The target is a response regulator transcription factor from Streptomyces rochei.

Target sequence: MRNPSVPGQPLTPGQLAALRLAASGYTSRQIAARLGNTTESGVHLRLKEATVRLGARSRTHAVVIALRRRIIRFDDIEPATEPTPAEEGRADRAYWTTRYDA

Starting nanobody, numbered sequentially along the chain: EVQLVESGGGLVQAGGSLRLSCVASGITIRDRAMAWYRQPPGNERDWVATITSEGTSYADSVKGRFTVSRDNAKNTLYLQMNSLEPEDTATYYCWDDWRQIWGQGTLVTVSS

Computed backbone of the complex, before any changes:
């Protein structure tokens, strides 16, 4: 059995990698695809645990805390760009609809 | 070529105290999120303490007995360990959150 995450624990490499991508605006599906070694559900868990370890109230707060503590850097975050709605929405809508509408 | 080098470990009787040091090179530790972990013989590494620019946090098993601090001028992280118990026997490791790197470890043995 694994010990539960508690506030103050450092992020694991997987949690840090997921949080960096979330800070760049990627969804959990996009993060899973970019990492290649986990599922969307695995990313969601990593981000939830990272949020707990940072003592944050939400994913948004977790990103801000990580920046304030210099666990991630502004240079690690991808710059703003125009969205590409067709690519982002098509493949994942069936997955999200099934998962969240149930 | 970032390195973290721990020292100060040794043999101490229960109830005693030790201060561990972690000298960093290749990075500046000021305001960084850094931590101490320990690995008891035959076990996984357990989190001990964290220091950030906003404060410190401790595992329940060491609260009130251990204190993490740093000296920015010496680029050194410290772990002051008081009221040591045999269960504190472990190799202690320094950790840098951003680079995700470990030091080599320093062995602390607490005898009863």
């Amino acid at each position: 059995m694994r010990n539960p995450s508690v506030p103050g624990q450092p992020l694991t490499p997987g949690q840090l990698a997921a949080l960096r991508l979330a800070a760049s605006g990627y969804t959990s599906r996009q993060i899973a695809a970019r990492l290649g070694n986990t599922t969307e559900s695995g990313v969601h868990l990593r981000l939830k645990e990272a949020t707990v370890r940072l003592g944050a109230r939400s994913r948004t707060h977790a990103v801000v805390i990580a920046l304030r503590r210099r666990i991630i850097r502004f240079d690690d975050i991808e710059p703003a760009t125009e969205p590409t709605p067709a690519e982002e929405g098509r493949a994942d809508r069936a997955y999200w609809t099934t998962r969240y509408d149930a | 070529e970032v390195q973290l080098v721990e020292s100060g470990g040794g043999l101490v009787q229960a109830g005693g105290s030790l201060r561990l040091s972690c000298v960093a090179s290749g990075i500046t530790i000021r305001d960084r999120a850094m931590a101490w972990y320990r690995q008891p013989p035959g076990n996984e590494r357990d989190w001990v303490a964290t220091i950030t620019s906003e404060g410190t946090s401790y595992a329940d098993s060491v609260k009130g007995r251990f204190t993490v601090s740093r000296d920015n001028a010496k680029n050194t992280l410290y772990l002051q360990m008081n009221s040591l118990e045999p269960e504190d026997t472990a190799t202690y490791y320094c950790w840098d959150d951003w680079r995700q790197i470990w030091g080599q470890g320093t062995l602390v043995t607490v005898s009863s």

All structures here are computed, as is every verdict on whether a change helps or hurts binding; nothing is measured.

When A33K is applied in CDR1, predicted binding weakens. The alanine rests against the target's I71, whereas the lysine only grazes G8, and the nanobody docks differently. A long, charged side chain probably suits this hydrophobic spot poorly. The starting design stays.

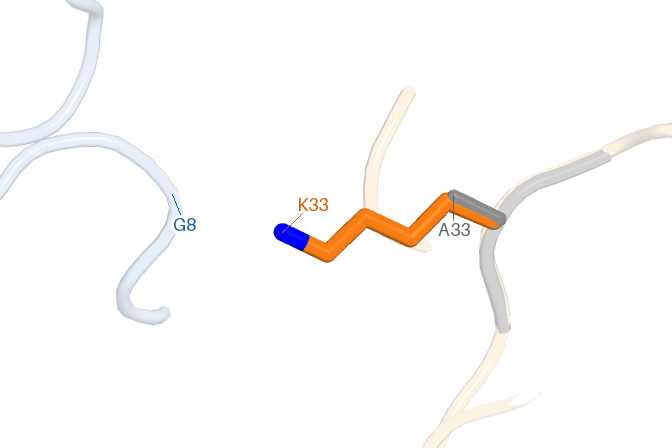
A33K near target G8, with the old binder laid onto the new pose, the old side chain gray, the new one orange and target residues blue. Here and below, any dashes link polar atoms that lie close in one sampled model; the text goes by what most predictions agree on, which may be fewer bonds.

The S57Y variant is predicted to bind more avidly than the starting design. In CDR2, the serine hardly reaches the target's P7 and G8, while tyrosine lies against both and hydrogen-bonds to R69. Its ring and hydroxyl seem to bridge two stretches of the target. This becomes the best design so far.

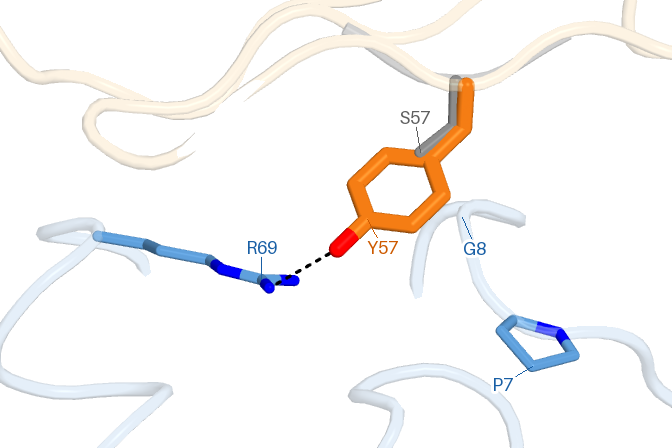
S57Y with target P7, G8 and R69.

After Y57A/W98R, predicted affinity is lower. Alanine gives up nearly all the tyrosine's contacts. In CDR3, arginine loses the tryptophan's contact with target I71 and puts a positive charge beside target R73. Either replacement could be responsible, and neither is kept.

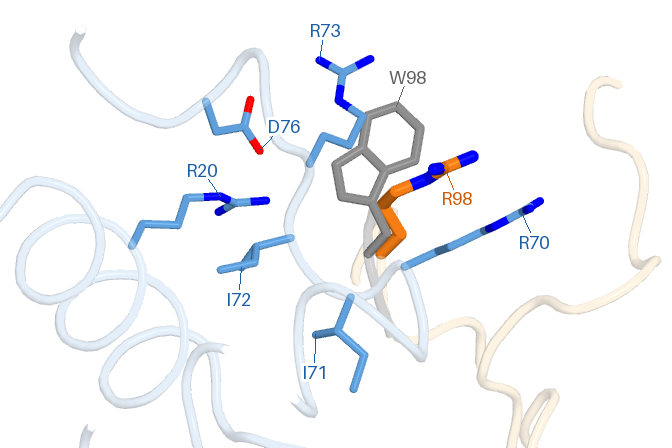
W98R with target R20, I71, R73 and D76.

Per the model, R32Y/A33W/Y57N/D97G probably impairs recognition severely. The binder's W33 reaches target P10, L11, L16 and I71, but Y32 largely lets go of R70, N57 keeps only G8, and G97 gives up P10 and I71. With so many simultaneous changes, the blame cannot be assigned.

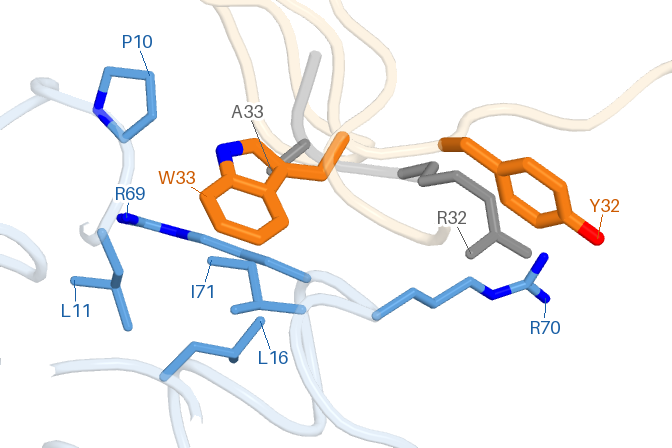
A33W and R32Y with target P10, L11, L16, R70 and I71.

For predicted binding, Y57K is strongly detrimental. Lysine still touches the target's G8 but loses P7 and the hydrogen bond to R69, and several contacts elsewhere disappear. A flexible, positive chain is apparently a poor substitute for a phenol ring next to an arginine.

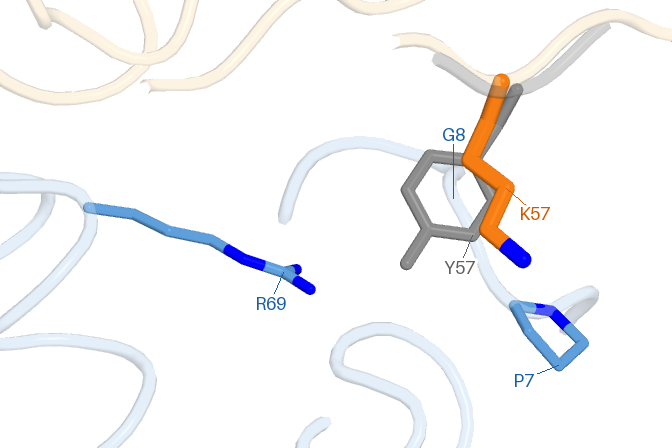
Y57K with target P7, G8 and R69.

The R32N/E54T variant binds far less strongly in the model than the best design so far. Asparagine removes a like-charge pairing with target R70, but also most of the contact there. Threonine cannot make the glutamate's salt bridges to target R68 and R69, a plausible cost, though it is not tested alone.

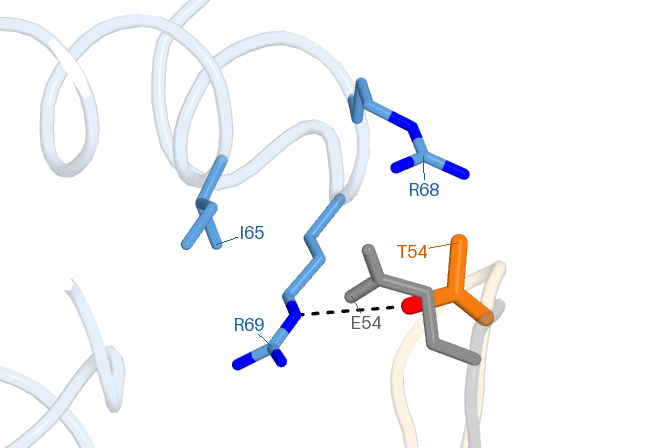
E54T with target I65, R68 and R69.

When E54D/W98Y is applied, binding is expected to strengthen. The shorter aspartate keeps the salt bridge to target R69 but not to R68. Where tryptophan lay against target I71 and R73, tyrosine contacts I72, R73 and D76 and hydrogen-bonds to the latter two, which may suit this partly charged surface. The pair is carried forward alongside Y57, with the credit undivided.

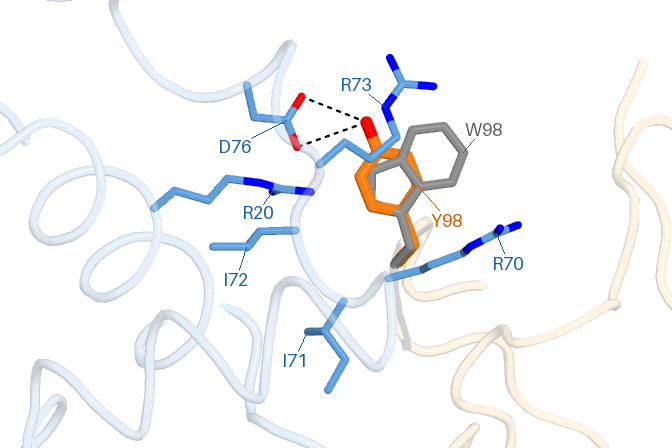
W98Y with target I71, I72, R73 and D76.

The Y57N/Y98F variant is expected to bind much less avidly than the best design so far. Asparagine keeps target G8 but loses R69. Phenylalanine, lacking a hydroxyl, holds on to R73 only and makes neither of the tyrosine's hydrogen bonds. Several CDR1 contacts with target R70 also vanish. Both tyrosines stay.

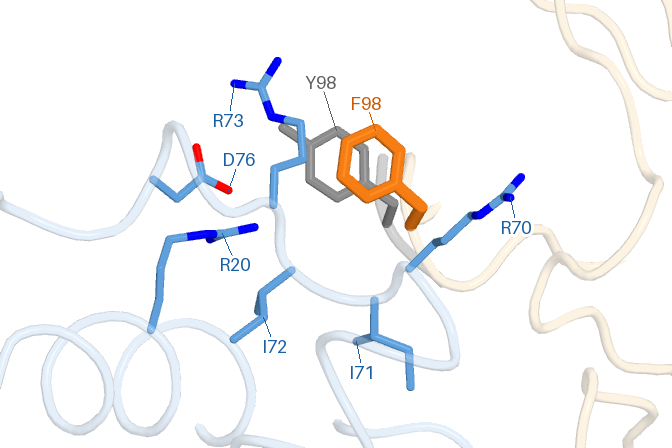
Y98F with target I72, R73 and D76.

After D31A/S53E, computed affinity is far lower. Alanine still touches target R70 but cannot form the aspartate's salt bridge. Glutamate loses the serine's hydrogen bond to the backbone of target R68 and scarcely touches that residue. Adding an acid near arginines evidently does not guarantee a salt bridge.

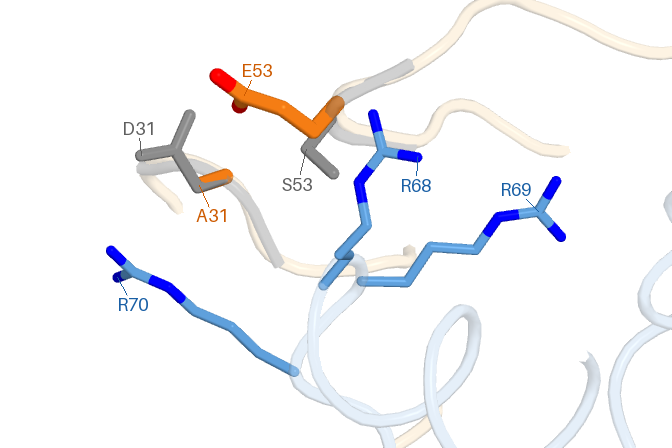
D31A and S53E with target R68, R69 and R70.

Per the model, T50V/T52Y/S53P/D97L probably enhances recognition. Valine trades the threonine's hydrogen bond to the target's G8 backbone for contact with P10. The binder's Y52 takes over that bond and lies against G8 as well as R69, which T52 already touched. Proline exchanges the serine's bond to target R68 for packing on R69. Leucine covers target P10 and I71, where aspartate touched only P10.

Nonpolar side chains plausibly suit the target's P10 and I71 better, though no replacement here is isolated. CDR1 loses contacts with target R70, so those appear dispensable in this design. All four replacements are carried forward.

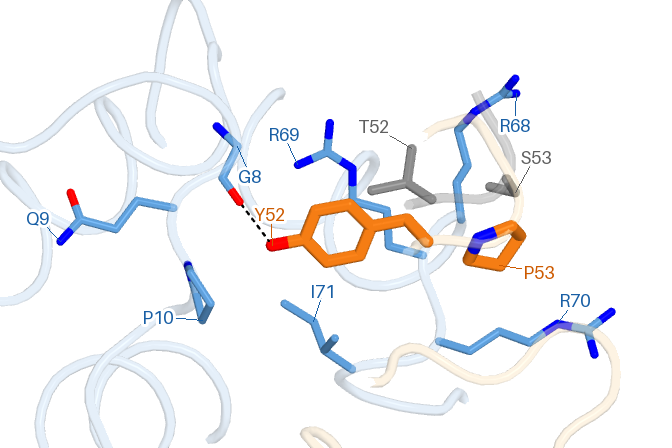
T52Y and S53P with target G8, P10, R68 and R69.

For predicted binding, P53F/Y98K is very detrimental. Phenylalanine keeps the proline's contact with target R69 and adds R70. Lysine, however, loses the tyrosine's packing along target I71, I72, R73 and D76 and its hydrogen bonds to R20 and D76, and brings like charge near R73. The pair is dropped.

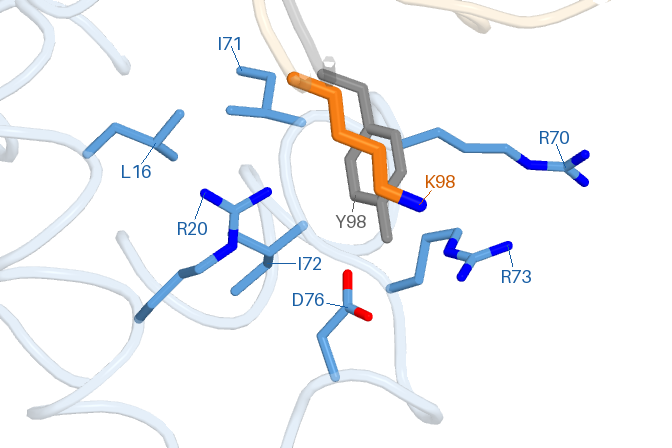
Y98K with target R20, I71, I72, R73 and D76.

The Y52W/Y98R variant is modelled to bind far less strongly than the best design so far. Tryptophan preserves the contacts at 52 and adds target I71. Arginine loses target I72 and D76 and sits close to the positive R20 and R73. The contacts point to position 98, although the tryptophan is not tested separately.

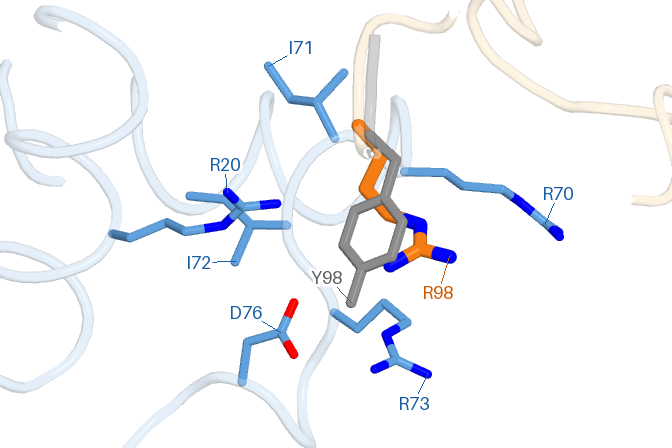
Y98R with target R20, I71, I72, R73 and D76.

When Y52N/P53Q is applied, binding is expected to weaken sharply. The replacements remove the two rings that lie against target R69, including the one that bonds to G8. No reliable binding pose emerges, so the new contacts cannot be described.

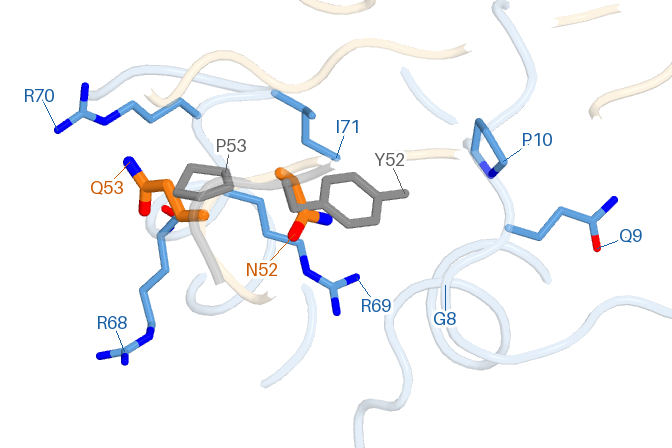
Y52N and P53Q laid onto the earlier design's pose, with target G8 and R69.

The Y52L variant is predicted to bind far less avidly than the best design so far. Its placement on the target is too uncertain to interpret. Leucine cannot make the tyrosine's side-chain hydrogen bond to target G8 and has no flat ring to lay against R69, so hydrophobicity alone seems insufficient.

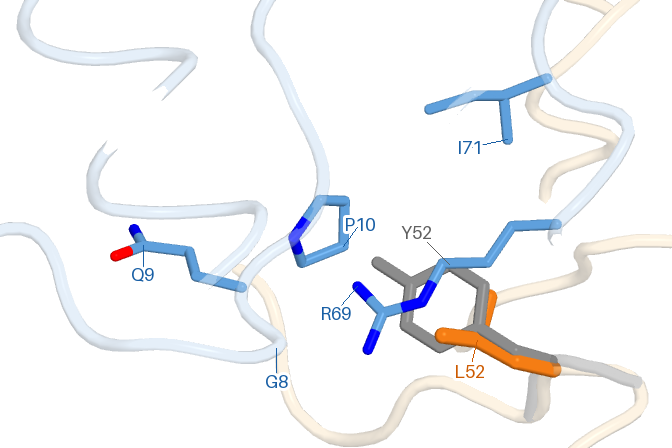
Y52L laid onto the earlier design's pose, with target G8 and R69.

After Y52F, predicted affinity is lower. Phenylalanine stays against target R69 but loses both the packing and the hydrogen bond at G8. Since only the hydroxyl is removed, that group appears to matter. The loss is milder than with leucine, suggesting that the ring contributes too. Y52 stays.

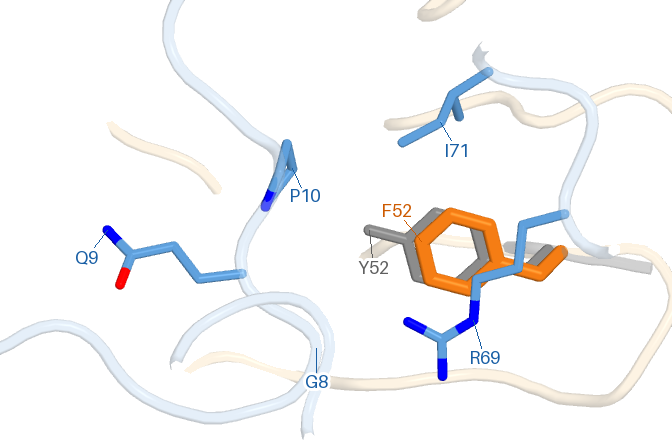
Y52F with target G8 and R69.

Per the model, Y52I/Y98F probably impairs recognition badly, and no convincing complex forms. The design lacks the hydroxyls that reach target G8 and D76, as well as the ring at 52. That fits the leucine result, but does not reveal what phenylalanine at 98 costs.

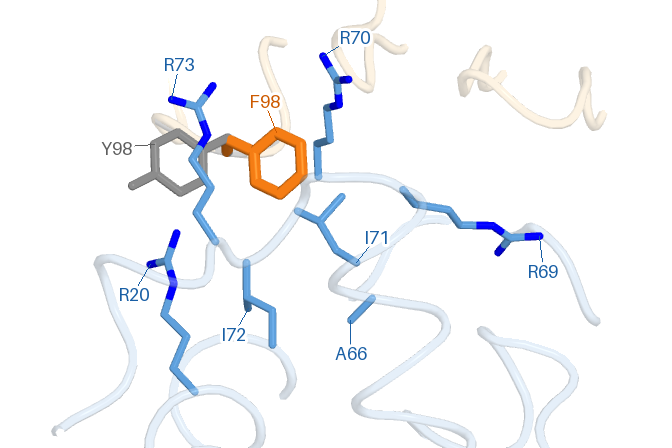
Y98F laid onto the earlier design's pose, with target R20, I71, I72 and R73.

For predicted binding, Y98K alone is strongly detrimental. Lysine keeps the backbone hydrogen bond to target R20 and touches I71 and R73, but loses I72 and D76. The missing ring and hydroxyl, together with repulsion from R73, probably explain the drop. This replacement could by itself account for the P53F/Y98K result.

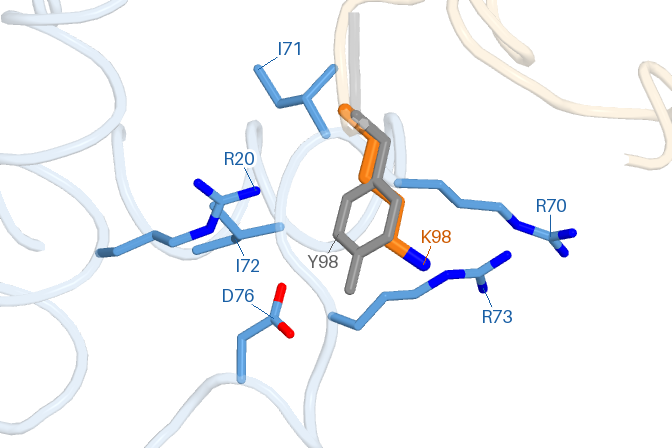
Y98K with target R20, I71, I72, R73 and D76.

The best design overall carries T50V/T52Y/S53P/E54D/S57Y/D97L/W98Y. It is predicted to bind far better than the starting nanobody, with a confidently modelled interface.

Final sequence: EVQLVESGGGLVQAGGSLRLSCVASGITIRDRAMAWYRQPPGNERDWVAVIYPDGTYYADSVKGRFTVSRDNAKNTLYLQMNSLEPEDTATYYCWDLYRQIWGQGTLVTVSS

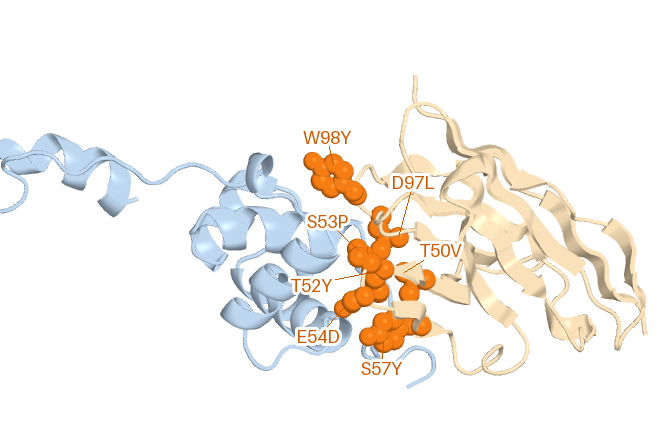
The final complex, with the target pale blue, the binder pale orange and the side chains that differ from the start as orange spheres.

Against this target, the predictions favor tyrosines at binder positions 52, 57 and 98, each combining ring packing with a hydrogen bond. Y52 and Y57 link the target's loop around G8 to R69, while Y98 lies along I71 to R73 and bonds to D76. Single replacements support all three choices.

The favored design also surrounds the target's P10 with hydrophobic and aromatic side chains: Y37, W47, V50 and L97, the last also covering I71. Binder P53 packs against target R69, an acid at 54 pairs with that arginine, and Q100 rests on target P13 and L16. These roles are less certain, since the positions change only in groups or not at all.

The predictions argue against lysine at 33, 57 or 98, and every design with arginine at 98 also fares worse, consistent with the target's arginine-rich surface. Also avoid aliphatic residues at 52, small ones at 57, and giving up a tyrosine hydroxyl that has a partner on the target.